Designing a minibinder for a DUF1905 domain-containing protein

The target is a DUF1905 domain-containing protein from the Terrabacteria group.

Target sequence: MTGDALEVTGEVWYWRGPAPYHFVTVPMPQAEEIREIAAEVTYGWGMIPVSGRLGATEFTTSLWPKDGGYVVPLKDAVRRAEQIDLDDTVTVHLTIAPRDR

Starting binder sequence: SEELLKELLKELEKVAKEAKKAMEKHASMSDEDLKFLGLGILMMKADKIEKRLEEAGILTKETEEKIMKKVDEYYEELEEFVKEIKKEKNQ

Structure prediction before any mutation:
């Protein structure tokens, strides 16, 4: 099955912390699919390693568990390269990429 | 109560130590990815702490600020810890 490959579309939002990050929320149907395999692919703490593409920019990151689902962090380099701002709607192409244990 | 908050902040300290262990386990990651891993662990725990305080009816702006201040302090420690990890890796 292609449960490793996802297209996540959503509005960019902001979560203030010591290193403020922008995020896109994984829609609940897809979040439920990720949750079903999370124990097999997480490298700890519920984080799901992924490789991603937004526009022409490829990157790696981890999905964070939040509010019963998952969120996709958009690091500064990705946002600048694609000129992404708060409240933009973006589509991120993700592939779950388990790391060596 | 304030005793619950103190207990939860001790849990955050324990999680900060566990974040260092996770970072060491993944030392091959880039500096940015290591910092991101550490921050994510801290923020997930902080989120759970806030939910427990909310369920107890004592979540306030003041307690949220205390939690985030501790997260900031621990994150600074994790940022410095990345340098230690990378020094050992280069040997």
């Amino acid at each position: 099955m292609t449960g490793d490959a996802l297209e996540v579309t959503g509005e960019v939002w902001y979560w203030r912390g010591p290193a403020p990050y922008h995020f896109v929320t994984v829609p609940m149907p897809q979040a439920e699919e990720i949750r079903e395999i999370a124990a097999e692919v997480t490298y700890g703490w519920g984080m799901i390693p992924v490789s991603g593409r937004l526009g022409a920019t490829e990157f790696t990151t981890s999905l964070w568990p939040k509010d019963g689902g998952y969120v996709v962090p958009l690091k500064d380099a990705v946002r600048r390269a694609e000129q992404i701002d708060l409240d933009d709607t973006v589509t991120v192409h993700l592939t779950i990429a388990p790391r060596d244990r | 109560s304030e005793e619950l908050l103190k207990e939860l902040l001790k849990e955050l300290e324990k999680v900060a130590k566990e974040a260092k262990k996770a970072m060491e386990k993944h030392a091959s990651m880039s500096d940015e990815d290591l910092k991101f891993l550490g921050l994510g662990i801290l923020m997930m725990k902080a989120d759970k702490i806030e939910k427990r305080l909310e369920e107890a009816g004592i979540l306030t702006k003041e307690t949220e600020e205390k939690i985030m201040k501790k997260v900031d302090e621990y994150y600074e420690e994790l940022e410095e810890f990345v340098k230690e990890i990378k020094k050992e890796k280069n040997q």

Every structure and every change in binding described here comes from prediction, not measurement.

In the binder's second helix, G40 only grazes the target's M47 and W64, while I41 rests on target W45. Would G40→I with I41→L make binding worse or better? Neither, by prediction. The binder sits differently, with I40 against the target's W15, A19, F23 and W64 and L41 against its A19. The starting sequence remains the working design.

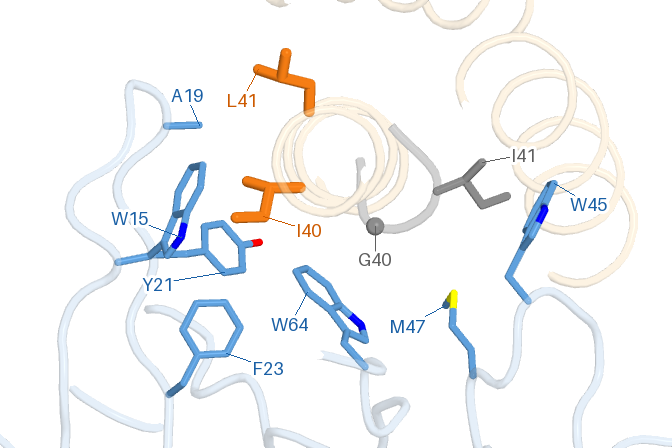
G40→I and I41→L, with old side chains gray, new ones orange and target residues, including W15, A19, W45 and W64, blue. Dashes in these pictures mark polar contacts in a single prediction; the text goes by what most predictions agree on, which may be fewer bonds.

Binder E18 and I41 both lean on target W45, and binder M43 meets target W15 and W64. Would E18→F, I41→Y and M43→V improve the working design? No, a setback is predicted. The model cannot place this design reliably, so contacts offer no explanation.

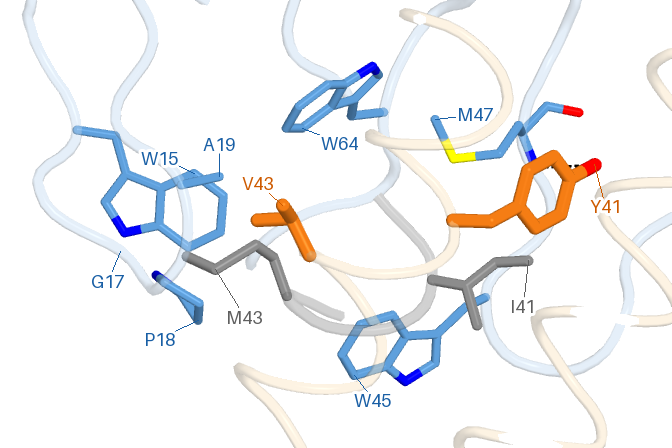
M43→V and I41→Y, with target W15, W45 and W64.

Binder M29 touches target R99, L39 touches target P18, Y21 and W64, Y75 touches target P18 and A19, and K89 has no lasting partner. What do M29→L, L39→Q, Y75→F and K89→A do to complex formation? They are predicted to leave it about the same. L29 keeps target R99, F75 meets target P18 and Y21, and hydrogen bonds join Q39 to target Y21 and binder D33 to target T60. These may offset the packing lost at position 39.

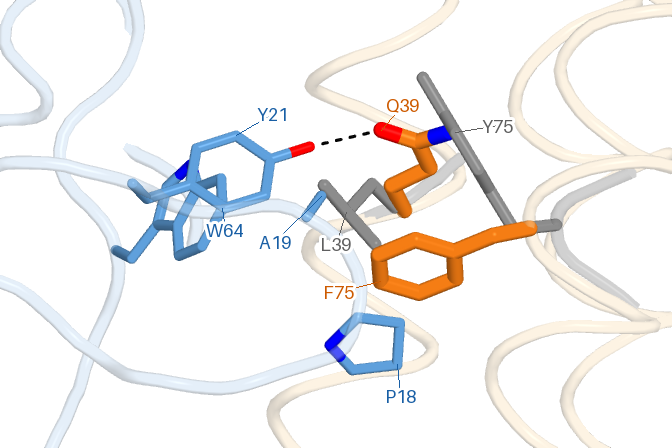
L39→Q and Y75→F, with target P18, A19, Y21 and W64.

Binder F36 lies against target Y21, P73 and K75, M43 against target W15 and W64, and V71 against target P18, while K51 forms a salt bridge with target D67. Do F36→W, M43→L, K51→H and V71→W make the binder stick better? No, predicted binding is worse. No dependable arrangement emerges, and no single swap can be blamed.

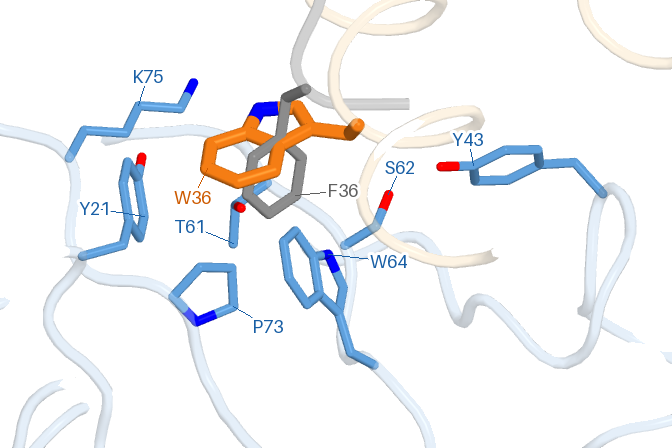
F36→W, with target Y21, W64, P73 and K75.

Binder L37 contacts target Y43 and M47, D47 sits near the similarly charged target D67, and D72 touches target P18. Would L37→S, D47→R and D72→I make binding worse or better? Worse, the prediction says. Reversing the charge could relieve repulsion, but with the placement uncertain, any such benefit is unproven.

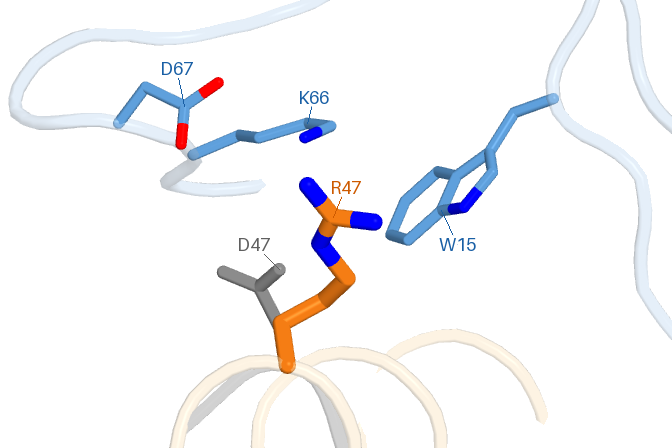
D47→R overlaid on the working design's pose, with target W15, K66 and D67.

Binder D33 makes a salt bridge with target K75, one helical turn from L37 and its contacts with target Y43 and M47. Would D33→G with L37→Q be an improvement? No, it is a computed setback. There is no trustworthy structure, though giving up both a charge pair and a hydrophobic side chain is a plausible cause.

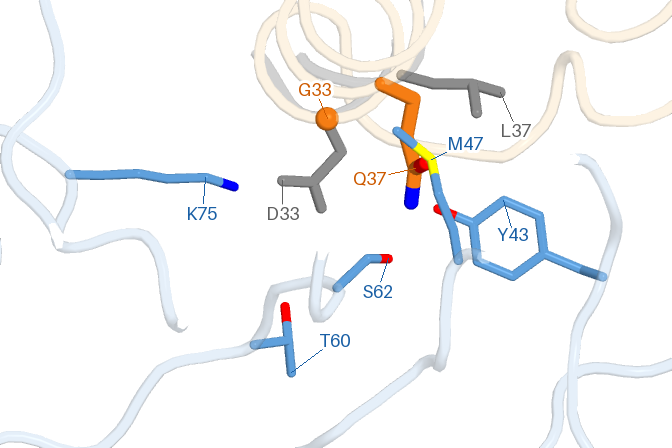
L37→Q and D33→G overlaid on the working design's pose, with target Y43, M47 and K75.

Binder H26 rests on target Y43, I41 on target W45, and M43 on target W15 and W64. How do H26→I, I41→F and M43→I affect complex formation? It is predicted to be disfavoured, with no reliable pose to inspect. Valine, leucine and isoleucine at binder position 43 have each appeared in a setback, hinting that flexible, unbranched methionine fits better.

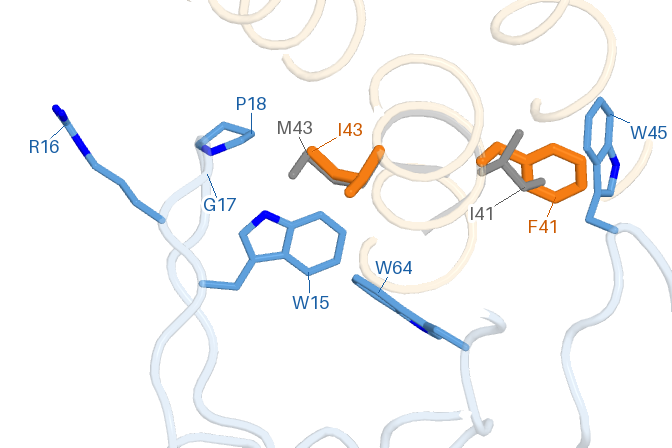
M43→I and I41→F overlaid on the working design's pose, with target W15, W45 and W64.

Binder M29 reaches target R99 from a loop, while V71 and D72 in the third helix touch target P18. Do M29→I, V71→T and D72→S help the binder stick? No, predicted binding stays roughly level. I29 moves to target Y43, and T71 and S72 both keep target P18, suggesting that this patch tolerates small polar side chains.

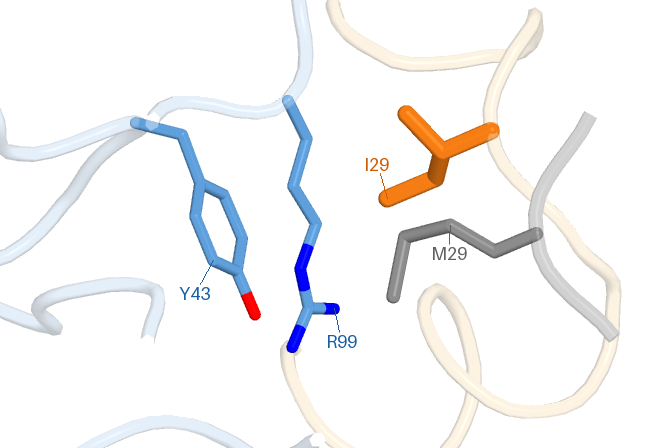
M29→I, with target Y43 and R99.

In the binder's first helix, A22 hardly reaches target W45, and in the third, V71 touches target P18. Would A22→L with V71→M make binding worse or better? Better, by prediction, and this becomes the working design. L22 settles against target G44, M71 spans target W15 and P18, and binder M68 gains target G17. The longer hydrophobic side chains probably fill spare room, though their shares cannot be separated.

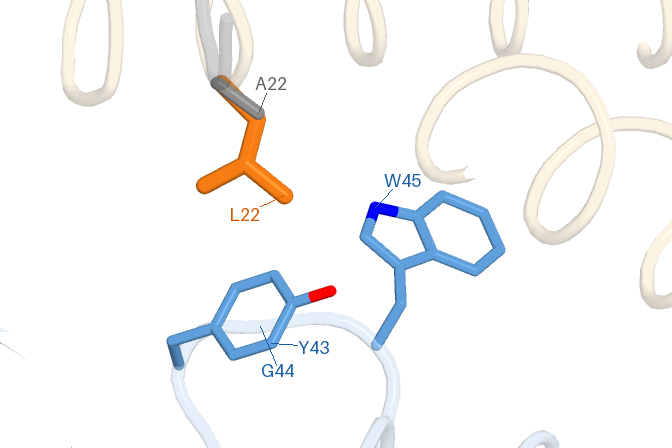
A22→L, with target Y43, G44 and W45.

Binder E18 leans on target W45, and L39 now nestles among target W15, P18, Y21 and W64. Would E18→W with L39→H improve the working design? No, the prediction is a step back. W18 keeps target W45, but H39 holds only target Y21, through packing and a hydrogen bond. Losing leucine's broad contact may be the cost, although the earlier design with glutamine absorbs a similar loss.

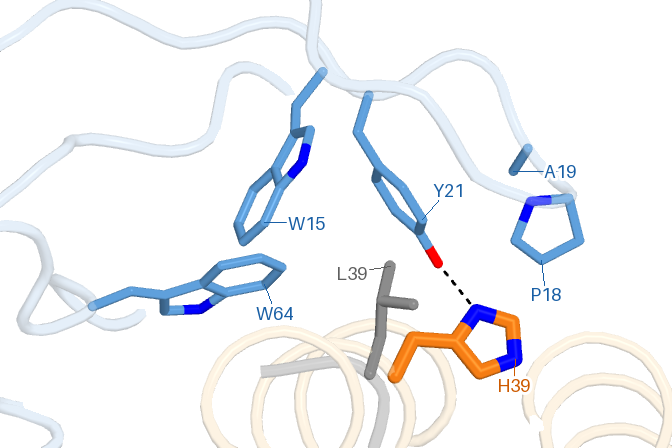
L39→H, with target W15, P18, Y21 and W64.

Binder L37 touches target Y43, and Y75 covers target P18 and A19. What happens to complex formation with L37→I and Y75→W? It is predicted to be essentially unaffected. Both replacements keep the same partners, as suits their similar chemistry, and binder M68 adds target R16 without evident benefit. Neither swap is kept here.

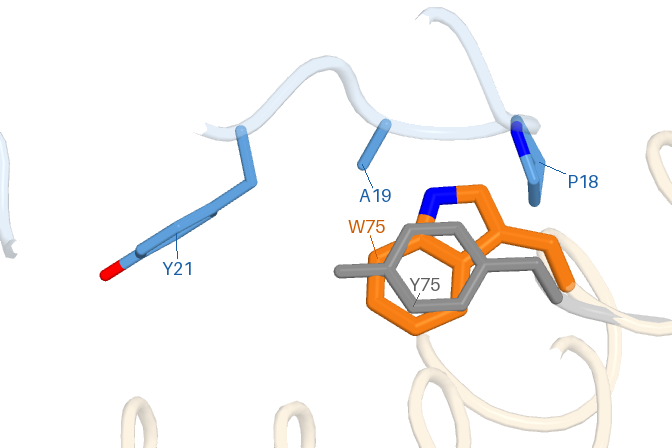
Y75→W, with target P18, A19 and Y21.

Binder L22, E32, L37 and I41 touch the target's G44, K75, Y43 and W45, respectively. Do L22→G, E32→D, L37→G and I41→V make the binder stick better? No, modelled binding weakens. V41 keeps target W45, but the glycines only skim the surface and D32 has no stable partner. Binder V15 and E18 also leave target W45, and binder D33 loses its salt bridge. The shorter side chains probably leave gaps, and glycine may loosen the helices.

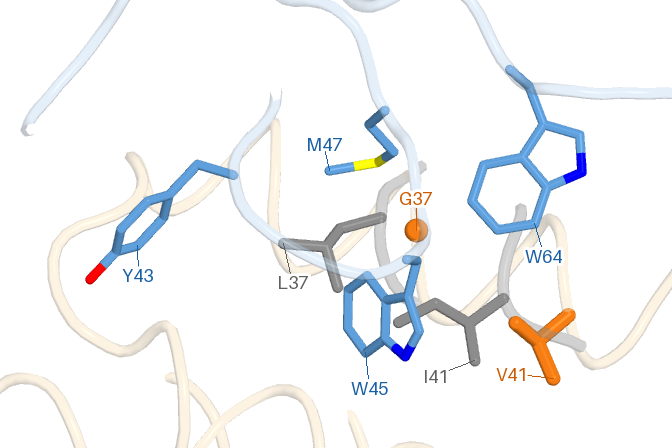
L37→G and I41→V, with target Y43, W45 and M47.

Binder E18 contacts target W45, L39 contacts target W15, P18, Y21 and W64, and Y75 contacts target P18 and A19. Would E18→L, L39→D and Y75→F be worse or better for binding? Worse, as computed. L18 keeps its partner, but D39 retains only target Y21, with a hydrogen bond, and F75 only target P18. Binder M68 and M71 lose target G17 and P18, respectively. A charged group is probably costly among the rings around binder position 39.

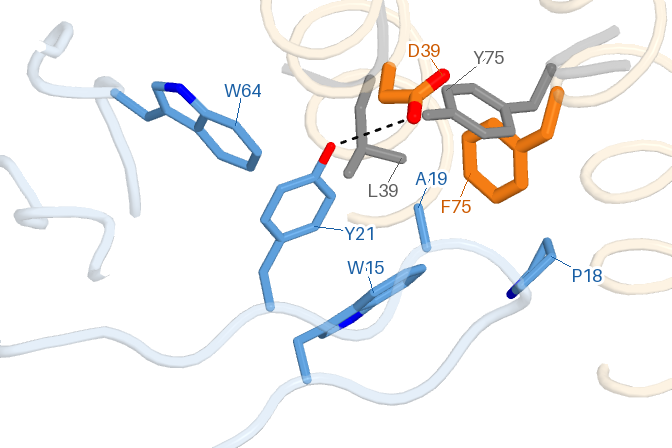
L39→D and Y75→F, with target P18, A19, Y21 and W64.

Binder F36 sits against target Y21, W64 and K75, while A46 and E80 make no lasting contact. Would F36→L, A46→Q and E80→K improve the working design? Yes, a large improvement is predicted, and all three are carried forward. L36 keeps the same partners, Q46 brushes target W15, K80 stays unengaged, and binder L22 gains target Y43. The smaller leucine may let the binder seat more snugly, but these modest changes do not explain so large a gain.

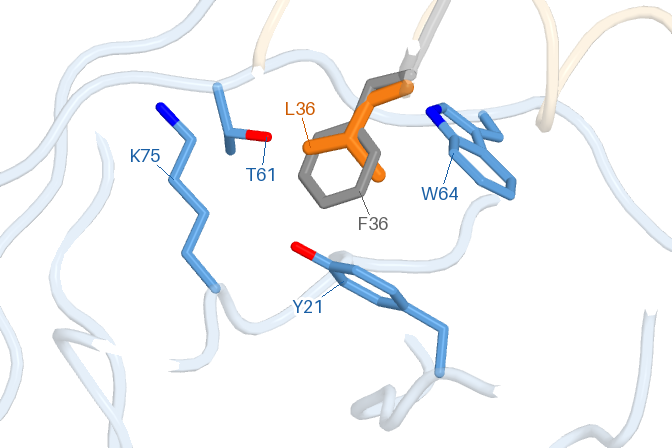
F36→L, with target Y21, T61, W64 and K75.

Along the binder's second helix, E32 touches target K75, L36 touches target Y21, W64 and K75, L37 touches target Y43, and I41 touches target W45. How does complex formation respond to E32→D, L36→Y, L37→N and I41→L? It is predicted to be strongly disfavoured. Y36 adds target P73 and a hydrogen bond to target T61, N37 and L41 meet target W45 and M47, and D32 disengages. Target W45 trades binder V15 and E18 for L22, M23 and H26, which suggests a less favourable seating despite the new contacts.

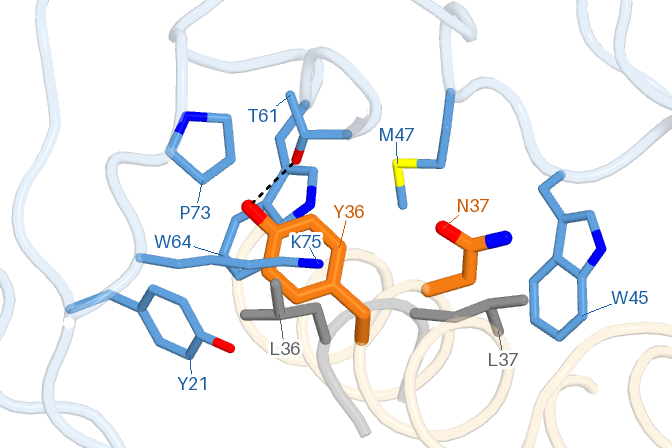
L36→Y and L37→N, with target Y21, W45, M47, T61 and K75.

Binder L22 lies on target Y43 and G44, and L36 on target Y21, W64 and K75. Binder H26 touches target Y43 and R99, hydrogen bonding to R99 and the Y43 backbone. Do L22→F, H26→R and L36→K tighten binding? No, predicted binding is far worse. F22 adds target W45, but R26 loses the hydrogen bonds and K36 brings a positive charge close to target K75. Repulsion and lost bonding probably both contribute.

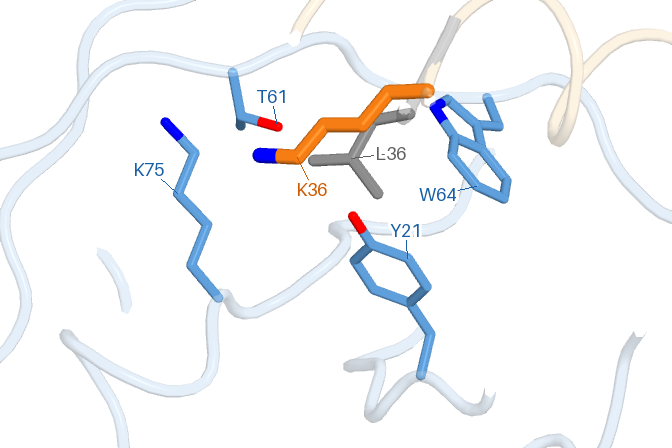
L36→K, with target Y21, W64 and K75.

Binder H26 still bonds to target Y43 and R99, L37 touches target Y43, D72 grazes target P18, and K89 has no regular partner. Would H26→Q, L37→I, D72→S and K89→A make binding worse or better? Better, the prediction says, and all four enter the working design. Q26 keeps both partners and the bond to target R99, but not the backbone bond. The other three behave as before, and binder M68 gains target P18. These contacts do not clearly account for the improvement.

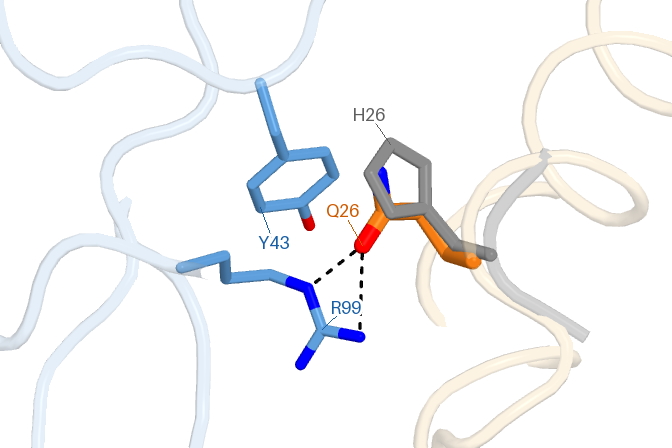
H26→Q, with target Y43 and R99.

Binder L22 covers target Y43 and G44, while Q26 touches target Y43 and bonds to target R99. Would L22→T with Q26→D be a step forward? No, a large setback is predicted. T22 hydrogen bonds to target W45 and D26 forms a salt bridge with target R99, but both leave target Y43, as does binder M29. Binder S28 also loses its bond to target R99, and binder M44 leaves target W45. The new polar links apparently cannot repay these losses.

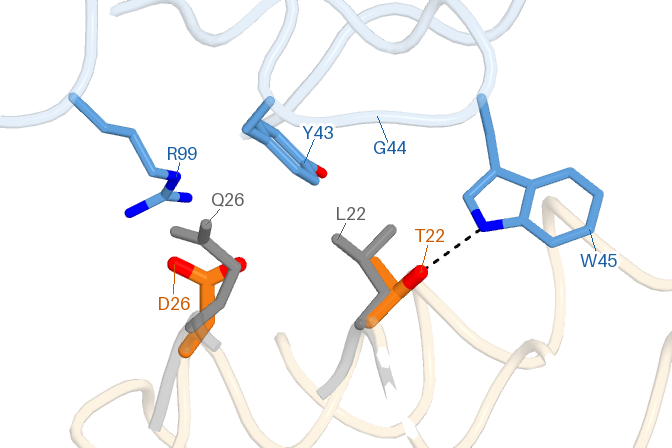
Q26→D and L22→T, with target Y43, G44, W45 and R99.

Binder E18 and I41 rest on target W45, E32 touches target K75, and L42 just reaches target P18. What do E18→D, E32→A, I41→K and L42→I mean for complex formation? It is predicted to be much less favourable. A32 and K41 keep their partners and I42 closes on target P18, but D18 nearly loses target W45. Binder V15 leaves that ring as L22 and I37 join it, and binder M71 leaves target W15. Putting lysine's charge in a hydrophobic patch may be part of the cost.

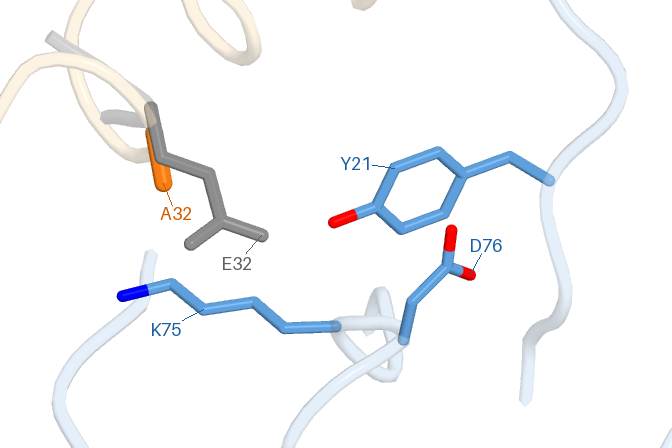
E32→A, with target Y21, K75 and D76.

The best design overall carries A22→L, H26→Q, F36→L, L37→I, A46→Q, V71→M, D72→S, E80→K and K89→A. Its interface is modelled with confidence, and it is predicted to bind far better than the start.

Final binder sequence: SEELLKELLKELEKVAKEAKKLMEKQASMSDEDLKLIGLGILMMKQDKIEKRLEEAGILTKETEEKIMKKMSEYYEELEKFVKEIKKEANQ

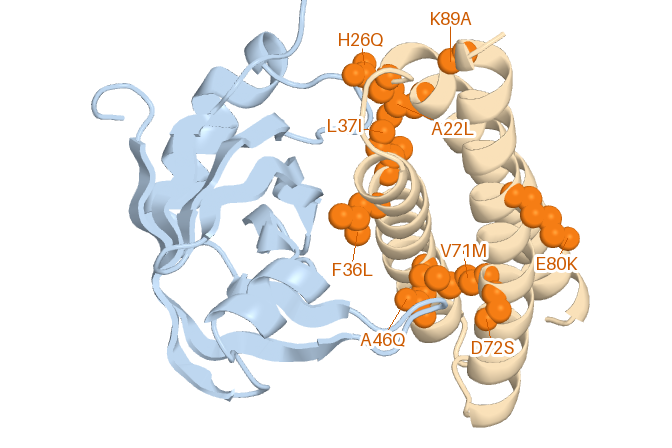
The whole final complex, with the target pale blue, the binder pale orange and side chains that differ from the start as orange spheres.

The predictions favour a binder whose second helix lays medium-sized hydrophobic side chains across the target's aromatic rings, although every swap is tested in company, so each preference is an inference. Binder L36 fits against target Y21, W64 and K75, and L39 among target W15, P18, A19, Y21 and W64. Leucine or isoleucine at binder position 37 covers target Y43, I41 and M44 cover target W45, and M43 reaches target W15, F23, W64 and K66.

On one flank, the predictions favour keeping binder V15 and E18 on target W45, with L22 on target Y43 and G44. On the other, they favour binder M68, M71 and an aromatic residue at 75 around target P18. Polar links complete the interface: binder Q26 and S28 hydrogen bond to target R99 and Q46 to target W15, while binder D33 and D47 pair with target K75 and K66, respectively.

The predictions argue against bulky rings or positive charge at binder position 36, glycine or polar residues at 22 and 37, histidine or aspartate at 39, rings or lysine at 41, and branched side chains at 43. Trading broad hydrophobic packing for a new hydrogen bond or salt bridge gives, at best, unchanged predicted binding in these designs.